# Swapping side chains in a nanobody against toxin Doc

The target is toxin Doc: MIGSKKEKSITQRRYSMEKFIVKRIIEIHDDIIKEYGGTSGLLTQGTLELLVYKVNREKDVFKQAALTLHTIAAQHPFFDGNKRTAFATAENILRDAGYYLHVDDDEVVNLMQKIAEYKCIVKTIEKWIREKAKATSGPIF

The starting nanobody, numbered sequentially along its chain, is: QVQLVESGGGLVQAGGSLRLSCAASGSPLSKKSTGWYRQAPGKQRELVAAITIFGTLFYADSVKGRFTLSRDNAKNTVYLQMNSLKPEDTAVYYCNVGSSGSYWGQGTQVTVSS

The two are predicted to dock like this:
Amino acid sequence: MIGSKKEKSITQRRYSMEKFIVKRIIEIHDDIIKEYGGTSGLLTQGTLELLVYKVNREKDVFKQAALTLHTIAAQHPFFDGNKRTAFATAENILRDAGYYLHVDDDEVVNLMQKIAEYKCIVKTIEKWIREKAKATSGPIF
Amino acid sequence: QVQLVESGGGLVQAGGSLRLSCAASGSPLSKKSTGWYRQAPGKQRELVAAITIFGTLFYADSVKGRFTLSRDNAKNTVYLQMNSLKPEDTAVYYCNVGSSGSYWGQGTQVTVSS
């Protein structure tokens, strides 16, 4: 069943739909490494702990996603797969709130590179997310 | 820039099925999020189903369990299988990809008669 006829994303894999916690981010990262290759490993657990603290205190889902993208992509808490893990985790947050990002791969790669180079602050990322997010119910804007 | 052609619409009785196709040229759909949208007369355009660049599937609540989105990368085509159709599914159906901006093609008409 590998191939184009059965689409299953990393974010469709049975991640916990409960509270945003460090274990959930690590599970997403492990799936990223399995799917795309690289070396598994967490370099800085404290980075993830601070991210979880900030996200759980933030009420705005688009800012939650932006904090996630920025923190993981810029601070590299993992050995490999930081950009993909950042994006998959942010998509998971948005999915739980009823949104998906309507984007292509090239613009995502470009944004993630700018974040990794510290050329894109959280507020700019949040604006980009709002522009690309589509609600999964109700009208589109 | 990607060019999209929607097809597969038509007239069908309630309870029937249709399969819509969104064929693309110019760029791989495997690298883009793709959404099926619909607009009934006098209504705003709404999302029906979407697939992200990572392959995550989303469905509107009104179509969950009845519609299935799939992607065939070899044919560079996204499909919407619509089963158990209801009169309220009557609309023009559009496909749209990420980075398309405000581009919307002509769409394909689906009419479900009671």

Every structure and binding effect described here comes from prediction, not measurement.

## The CDR1 and CDR2 loops

The first variant swaps the binder's Ser33 to Phe, and what this does, basically, is reduce predicted binding. Ser33, in CDR1, hydrogen-bonds to the target's His102 and to the backbone of its Val103. Phenylalanine has no hydroxyl for such bonds, and its ring probably crowds a spot where the two backbones meet. The model cannot place this variant reliably, so the starting nanobody remains the working design.

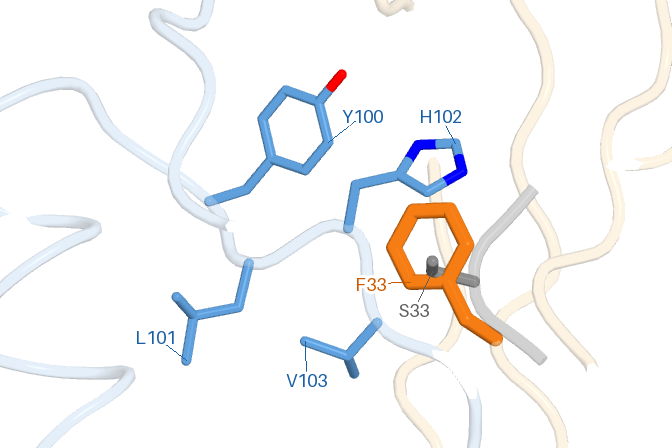
Ser33 to Phe near the target's His102 and Val103, with the old side chain gray, the new one orange and target residues blue. Throughout, dashed lines are the polar contacts of just the one model drawn; the text counts only contacts that most of the models share.

Within the binder's CDR2, the Phe58 to Trp swap decreases predicted affinity. Phe58 rests against the target's Arg95, Tyr100 and Thr136. Tryptophan is also aromatic, but its double ring may be too wide for that surface. No dependable bound structure emerges, and Phe58 stays.

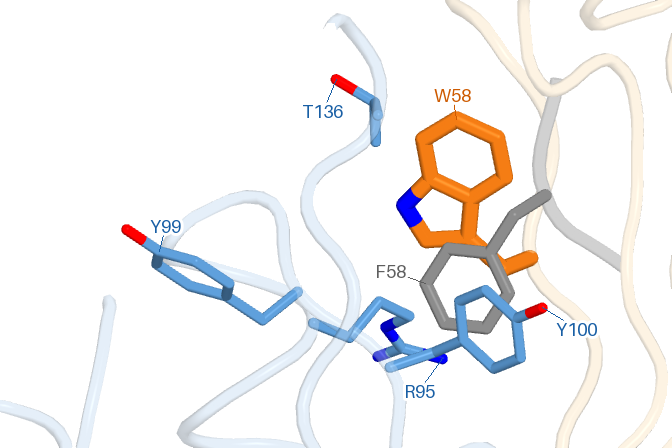
Phe58 to Trp beside the target's Arg95, Tyr99, Tyr100 and Thr136.

When introduced into CDR2, Gly55 to Asp impairs modelled binding. Gly55 has no consistent contact with the target and the variant's position is uncertain, so contacts do not explain the loss. Glycine can adopt backbone angles that other residues resist, which may matter to this loop.

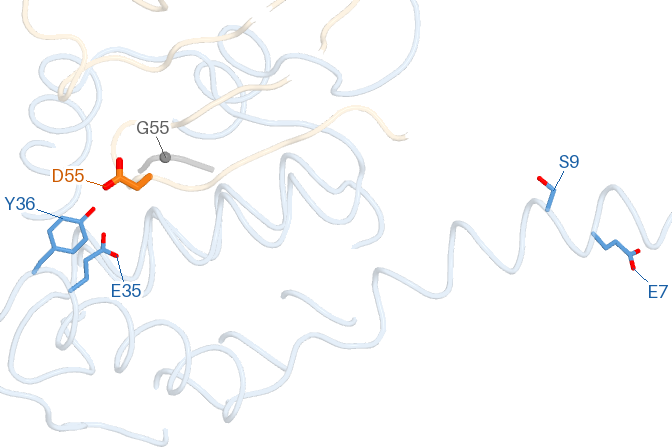
Gly55 to Asp near the target's Glu7, Ser9, Glu35 and Tyr36.

Following Phe54 to Asp, also in CDR2, the target is expected to be bound worse than by the working design. The binder's Phe54 lies on Phe87 and Ala88, a nonpolar patch on a target helix. Burying a carboxylate there would cost it its surrounding water, a plausible reason why the variant finds no clear binding position.

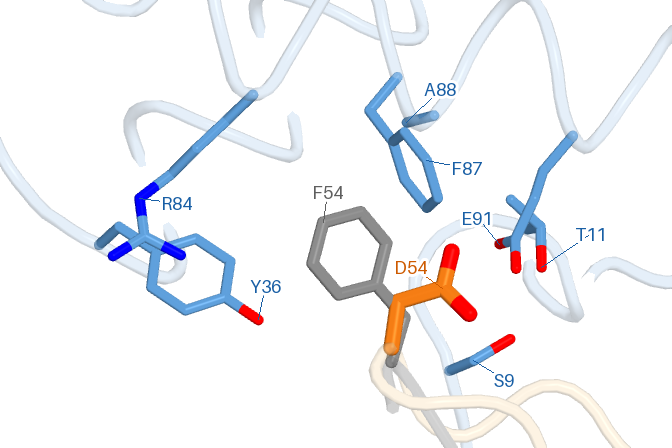
Phe54 to Asp, laid onto the earlier design's pose, near the target's Phe87, Ala88 and Glu91.

Swapping the same Phe54 to Ser lowers predicted binding, again without a reliable complex. Serine is uncharged, so charge alone is unlikely to explain both results. Both replacements are small and polar, and probably leave the target's Phe87 and Ala88 poorly covered. The working design is unchanged.

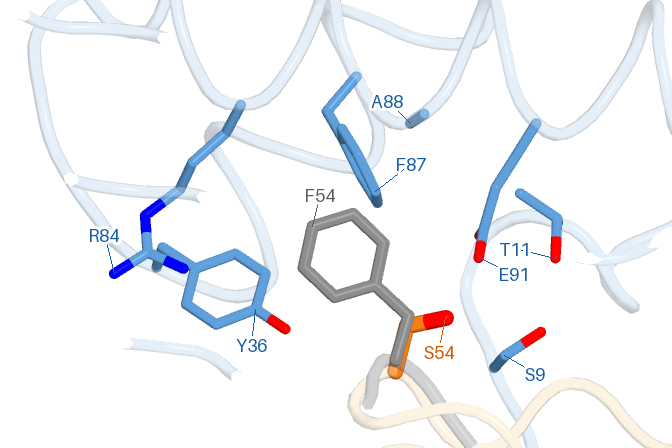
Phe54 to Ser, laid onto the earlier design's pose, near the target's Tyr36, Phe87 and Ala88.

Within the binder, Lys32 to His and Phe54 to Leu together increase predicted affinity. In CDR1, His32 still leans on the target's Asp104, with a hydrogen bond replacing the lysine's salt bridge. Leu54 keeps nonpolar contact with the target's Phe87 and Ala88 and also reaches its Tyr36.

Other contacts shift as well. The binder's Thr52 and Thr56 gain hydrogen bonds to the target's Glu91, and Ser33 trades its bond to the target's His102 for one to the backbone of Leu101. The binder's Arg45 loses its backbone bond to the target's Ile140. Neither swap can be credited alone, and both enter the working design.

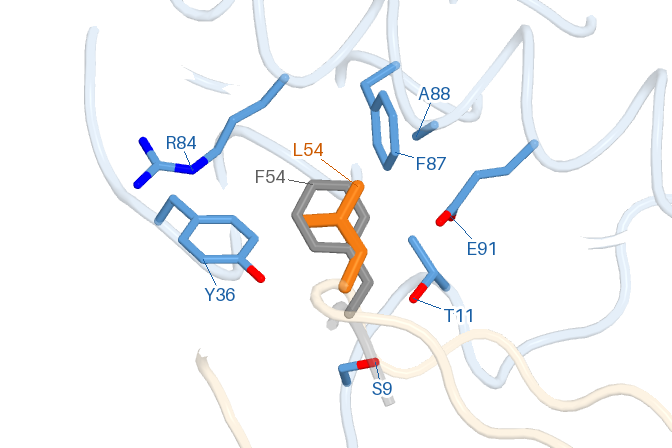
Phe54 to Leu among the target's Tyr36, Phe87, Ala88 and Glu91.

## Position 54 and the residues around CDR1

When introduced together, Leu54 to Asn and Gly55 to His severely impair modelled binding. The binder's Leu54 covers the target's Tyr36, Phe87 and Ala88, while Gly55 only grazes its Thr11. Asparagine is close to leucine in size but polar, and histidine may restrict the loop. Either could explain why the model no longer settles on a complex.

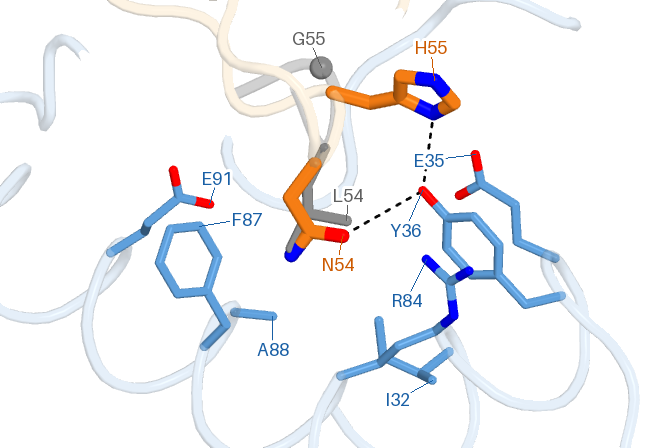
Leu54 to Asn and Gly55 to His near the target's Glu35, Tyr36, Phe87 and Ala88.

Following Thr34 to Ser and Leu54 to Arg, the target is expected to be bound far worse than by the working design. The binder's Thr34, in CDR1, hardly reaches the target's His102, and serine removes just a methyl group. Arginine brings a long, charged side chain to the nonpolar patch, making it the likelier cause, though the variant has no trustworthy pose in which to check.

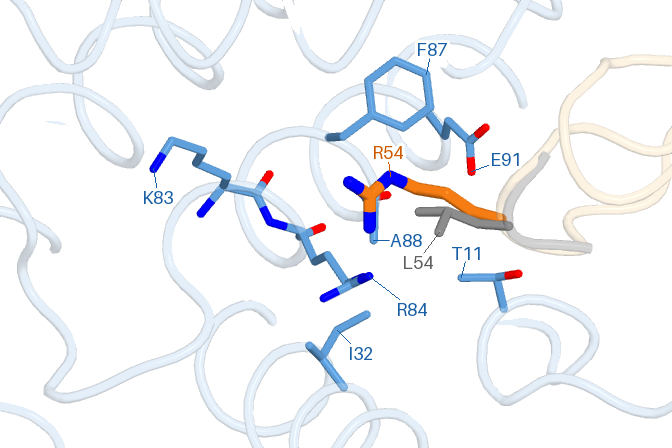
Leu54 to Arg, laid onto the earlier design's pose, near the target's Arg84, Phe87, Ala88 and Glu91.

What Gly35 to Tyr and Leu54 to Ile do is sharply reduce predicted binding, leaving the binder's placement unresolved. Its Gly35, in CDR1, brushes the target's Tyr100 and His102, where a large ring may not fit. Isoleucine stays nonpolar but branches closer to the backbone than leucine. The paired result cannot show whether it would be tolerated alone, and neither swap is kept.

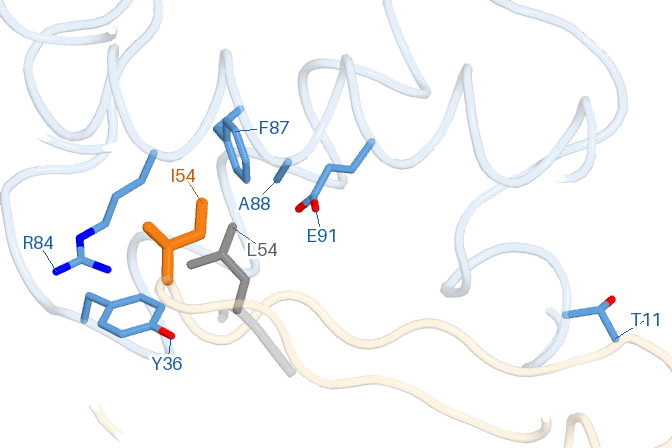
Leu54 to Ile beside the target's Tyr36, Phe87 and Ala88.

## The aromatic at position 58 and the acidic edge

Within the binder, the Phe58 to Tyr swap increases predicted affinity. The ring stays against the target's Arg95, Tyr100 and Thr136, though it loses a contact that Phe58 makes with the target's Tyr99 in the working design. Elsewhere, the binder's framework residue Asn73 gains a hydrogen bond to the backbone of the target's Lys6.

The added hydroxyl has no evident bonding partner, so local contacts do not account for the gain. With tryptophan scoring lower earlier, the site seems to suit a single ring. Tyr58 joins the working design.

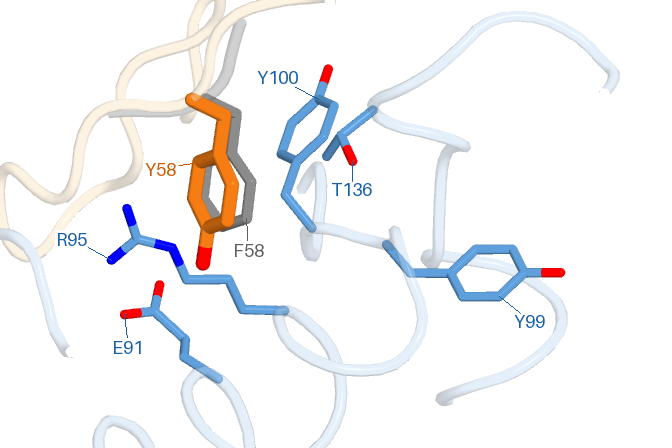
Phe58 to Tyr beside the target's Arg95, Tyr99, Tyr100 and Thr136.

When introduced together, Tyr58 to Phe and Ser100 to Ala greatly impair modelled binding. The binder's Ser100, in CDR3, hydrogen-bonds through its backbone to the target's Asp104. This variant is simply the previous working design plus Ala100, and it lacks that design's well-defined pose, which points to the serine swap. Alanine could make the same backbone bond, so the hydroxyl may instead help shape the loop. Tyr58 and Ser100 stay.

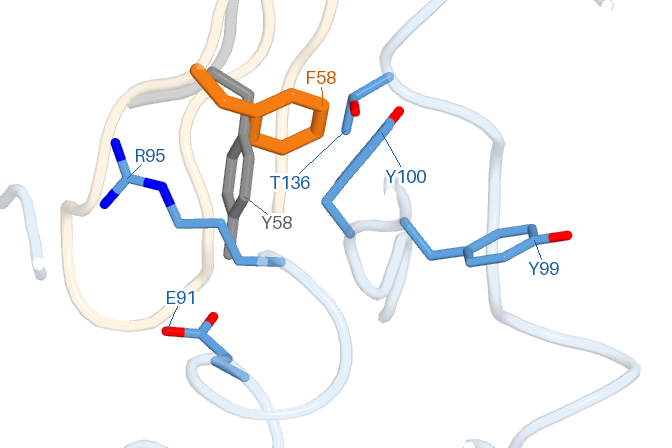
Tyr58 to Phe, laid onto the earlier design's pose, near the target's Arg95, Tyr100 and Thr136.

Following Lys31 to Leu in CDR1, the target is expected to be bound much less well than by the working design. The binder's Lys31 lies against the target's Asp105 and shares a backbone hydrogen bond with it. Leucine could keep that bond, but it removes a positive charge beside the target's acidic run from Asp104 to Glu107. That may be why no convincing complex forms.

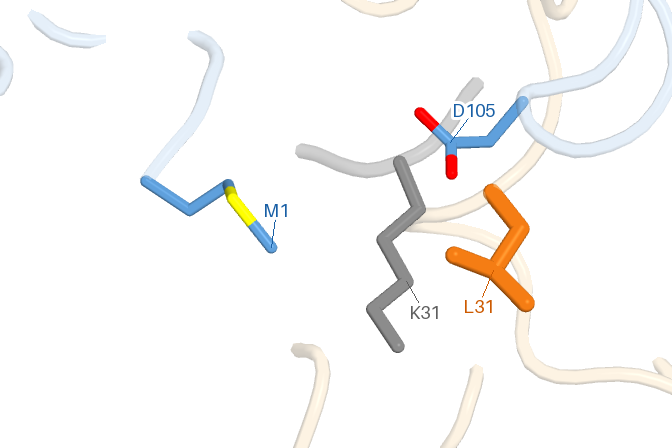
Lys31 to Leu near the target's Met1 and Asp105.

Swapping His32 to Tyr and Leu54 to Pro cuts predicted binding steeply, and no clear pose remains. The binder's His32 hydrogen-bonds to the target's Asp104, and a longer tyrosine may overshoot that partner. Leu54 by now touches the target's Ile2 as well as Tyr36, Phe87 and Ala88. Proline has less reach and constrains the backbone, so either swap could be responsible.

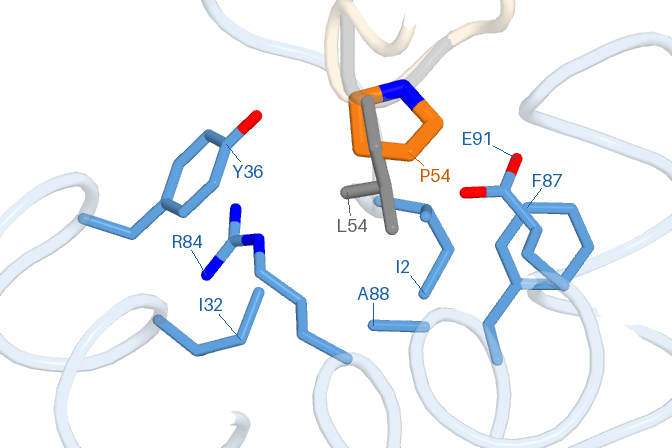
Leu54 to Pro, laid onto the earlier design's pose, near the target's Ile2, Tyr36, Phe87 and Ala88.

## Around the target's Glu91 and Tyr100

Within the binder's CDR2, the Thr56 to His swap increases predicted affinity. Both side chains hydrogen-bond to the target's Glu91, and histidine's ring nitrogen is a good donor for a carboxylate.

The new contacts appear elsewhere. The binder's Ile53 forms a backbone hydrogen bond with the target's Ser4 and moves into contact with Val103 while leaving Asp105. The binder's Lys31 now touches the target's Met1. Histidine may let the loops settle better against the target's N-terminal segment, and it is carried into the working design.

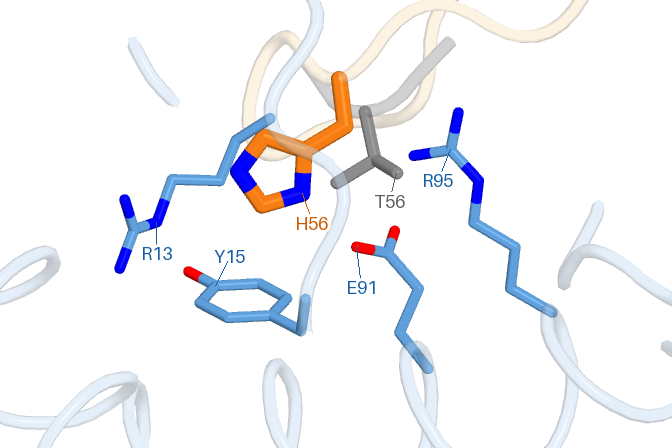
Thr56 to His near the target's Arg13, Tyr15, Glu91 and Arg95.

When introduced together, Leu54 to Gln and Gly98 to Val strongly impair modelled binding. The binder's Leu54 now adds a backbone hydrogen bond to the target's Tyr36 to its nonpolar contacts, and glutamine would put a polar amide in that patch. In CDR3, the backbone of Gly98 bonds to the target's His102, an arrangement that branched valine could distort. With both changed and no reliable pose, their effects cannot be separated.

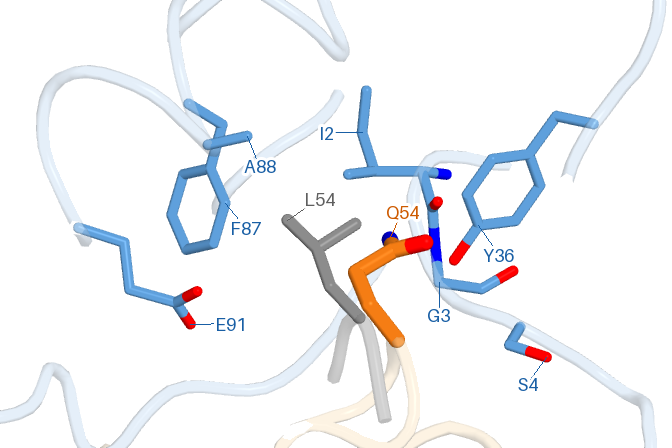
Leu54 to Gln, laid onto the earlier design's pose, near the target's Ile2, Tyr36, Phe87 and Ala88.

Following Gly35 to Leu, the target is expected to be bound far more weakly than by the working design. The binder's Gly35 makes only glancing contact with the target's Tyr100 and His102, yet this lone swap leaves the complex unresolved. A light contact need not mean spare room. Crowding would fit both this result and the earlier Tyr35 variant.

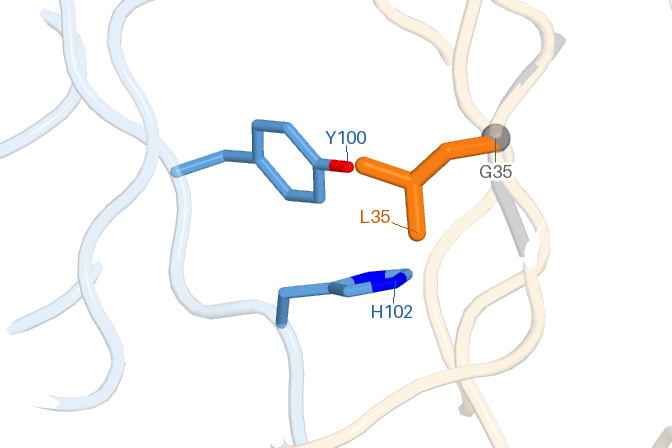
Gly35 to Leu, laid onto the earlier design's pose, beside the target's Tyr100 and His102.

What Ala50 to Gly does is greatly reduce predicted binding. The binder's Ala50, in CDR2, presses against the ring of the target's Tyr100. Deleting its methyl group probably leaves a gap and may loosen the backbone, and the model loses a definite placement. Ala50 stays.

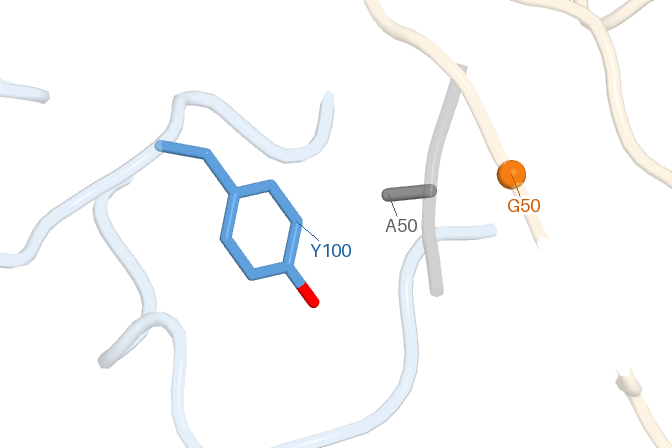
Ala50 to Gly beside the target's Tyr100.

Within the binder, Leu54 to Phe and Tyr59 to Ser together sharply decrease predicted affinity, with no dependable pose. Phenylalanine occupies position 54 in the starting nanobody, but might fit less well where leucine now meets the target's Ile2 and Tyr36. The binder's Tyr59, in CDR2, has no lasting target contact, though it could support the nanobody's own structure. The cause remains open, and neither swap is kept.

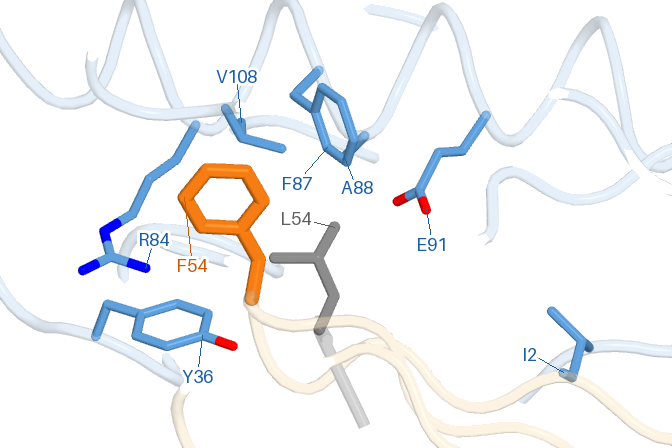
Leu54 to Phe among the target's Ile2, Tyr36, Phe87, Ala88 and Val108.

## What toxin Doc asks of a binder

The best design carries Lys32 to His, Phe54 to Leu, Thr56 to His and Phe58 to Tyr. It is predicted to bind far better than the starting nanobody, with a confidently modelled interface.

Its sequence is: QVQLVESGGGLVQAGGSLRLSCAASGSPLSKHSTGWYRQAPGKQRELVAAITILGHLYYADSVKGRFTLSRDNAKNTVYLQMNSLKPEDTAVYYCNVGSSGSYWGQGTQVTVSS

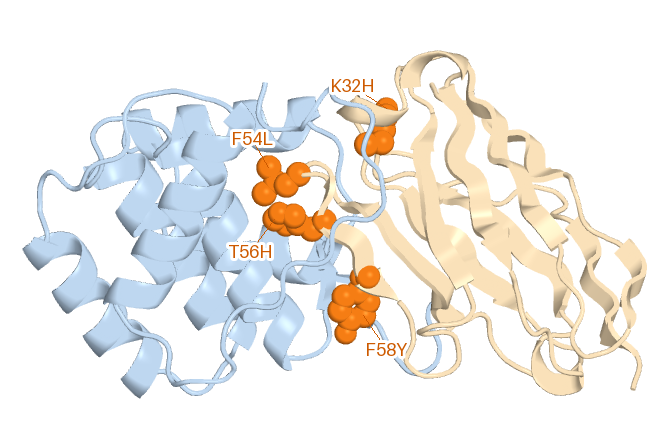
The whole final complex, with the target pale blue, the binder pale orange and the side chains that differ from the start as orange spheres.

The predictions favor nonpolar side chains at the tip of CDR2. The binder's Ile53 and Leu54 together cover the target's Ile2, Tyr36, Phe87, Ala88 and Val108. Every variant with a polar or charged residue at position 54 fares worse, although leucine's own contribution is never isolated. Nearby, the favored design offers the target's Glu91 hydrogen-bond donors, Thr52 and His56, and lays the single ring of Tyr58 against the target's Arg95 and Thr136.

Along the target's Tyr100 to Val103, the predictions favor small binder residues that allow a close approach: Ser33, Gly35 and Ala50. Asn96 and the CDR3 backbone add hydrogen bonds to the target's His102. The acidic stretch that follows suits positive or polar partners, with the binder's Lys31 forming a salt bridge to the target's Asp106 and His32 resting on its Asp104. The framework's Tyr37, Gln44, Arg45 and Leu47, none of them varied here, engage the target's Tyr100 and C-terminal tail.

The predictions argue against bulk at binder positions 33 and 35, tryptophan at 58, and giving up the charge of Lys31 or the methyl of Ala50. They also counsel caution with Gly55 and Ser100, whose side-chain contacts give little warning of the losses predicted when they are replaced.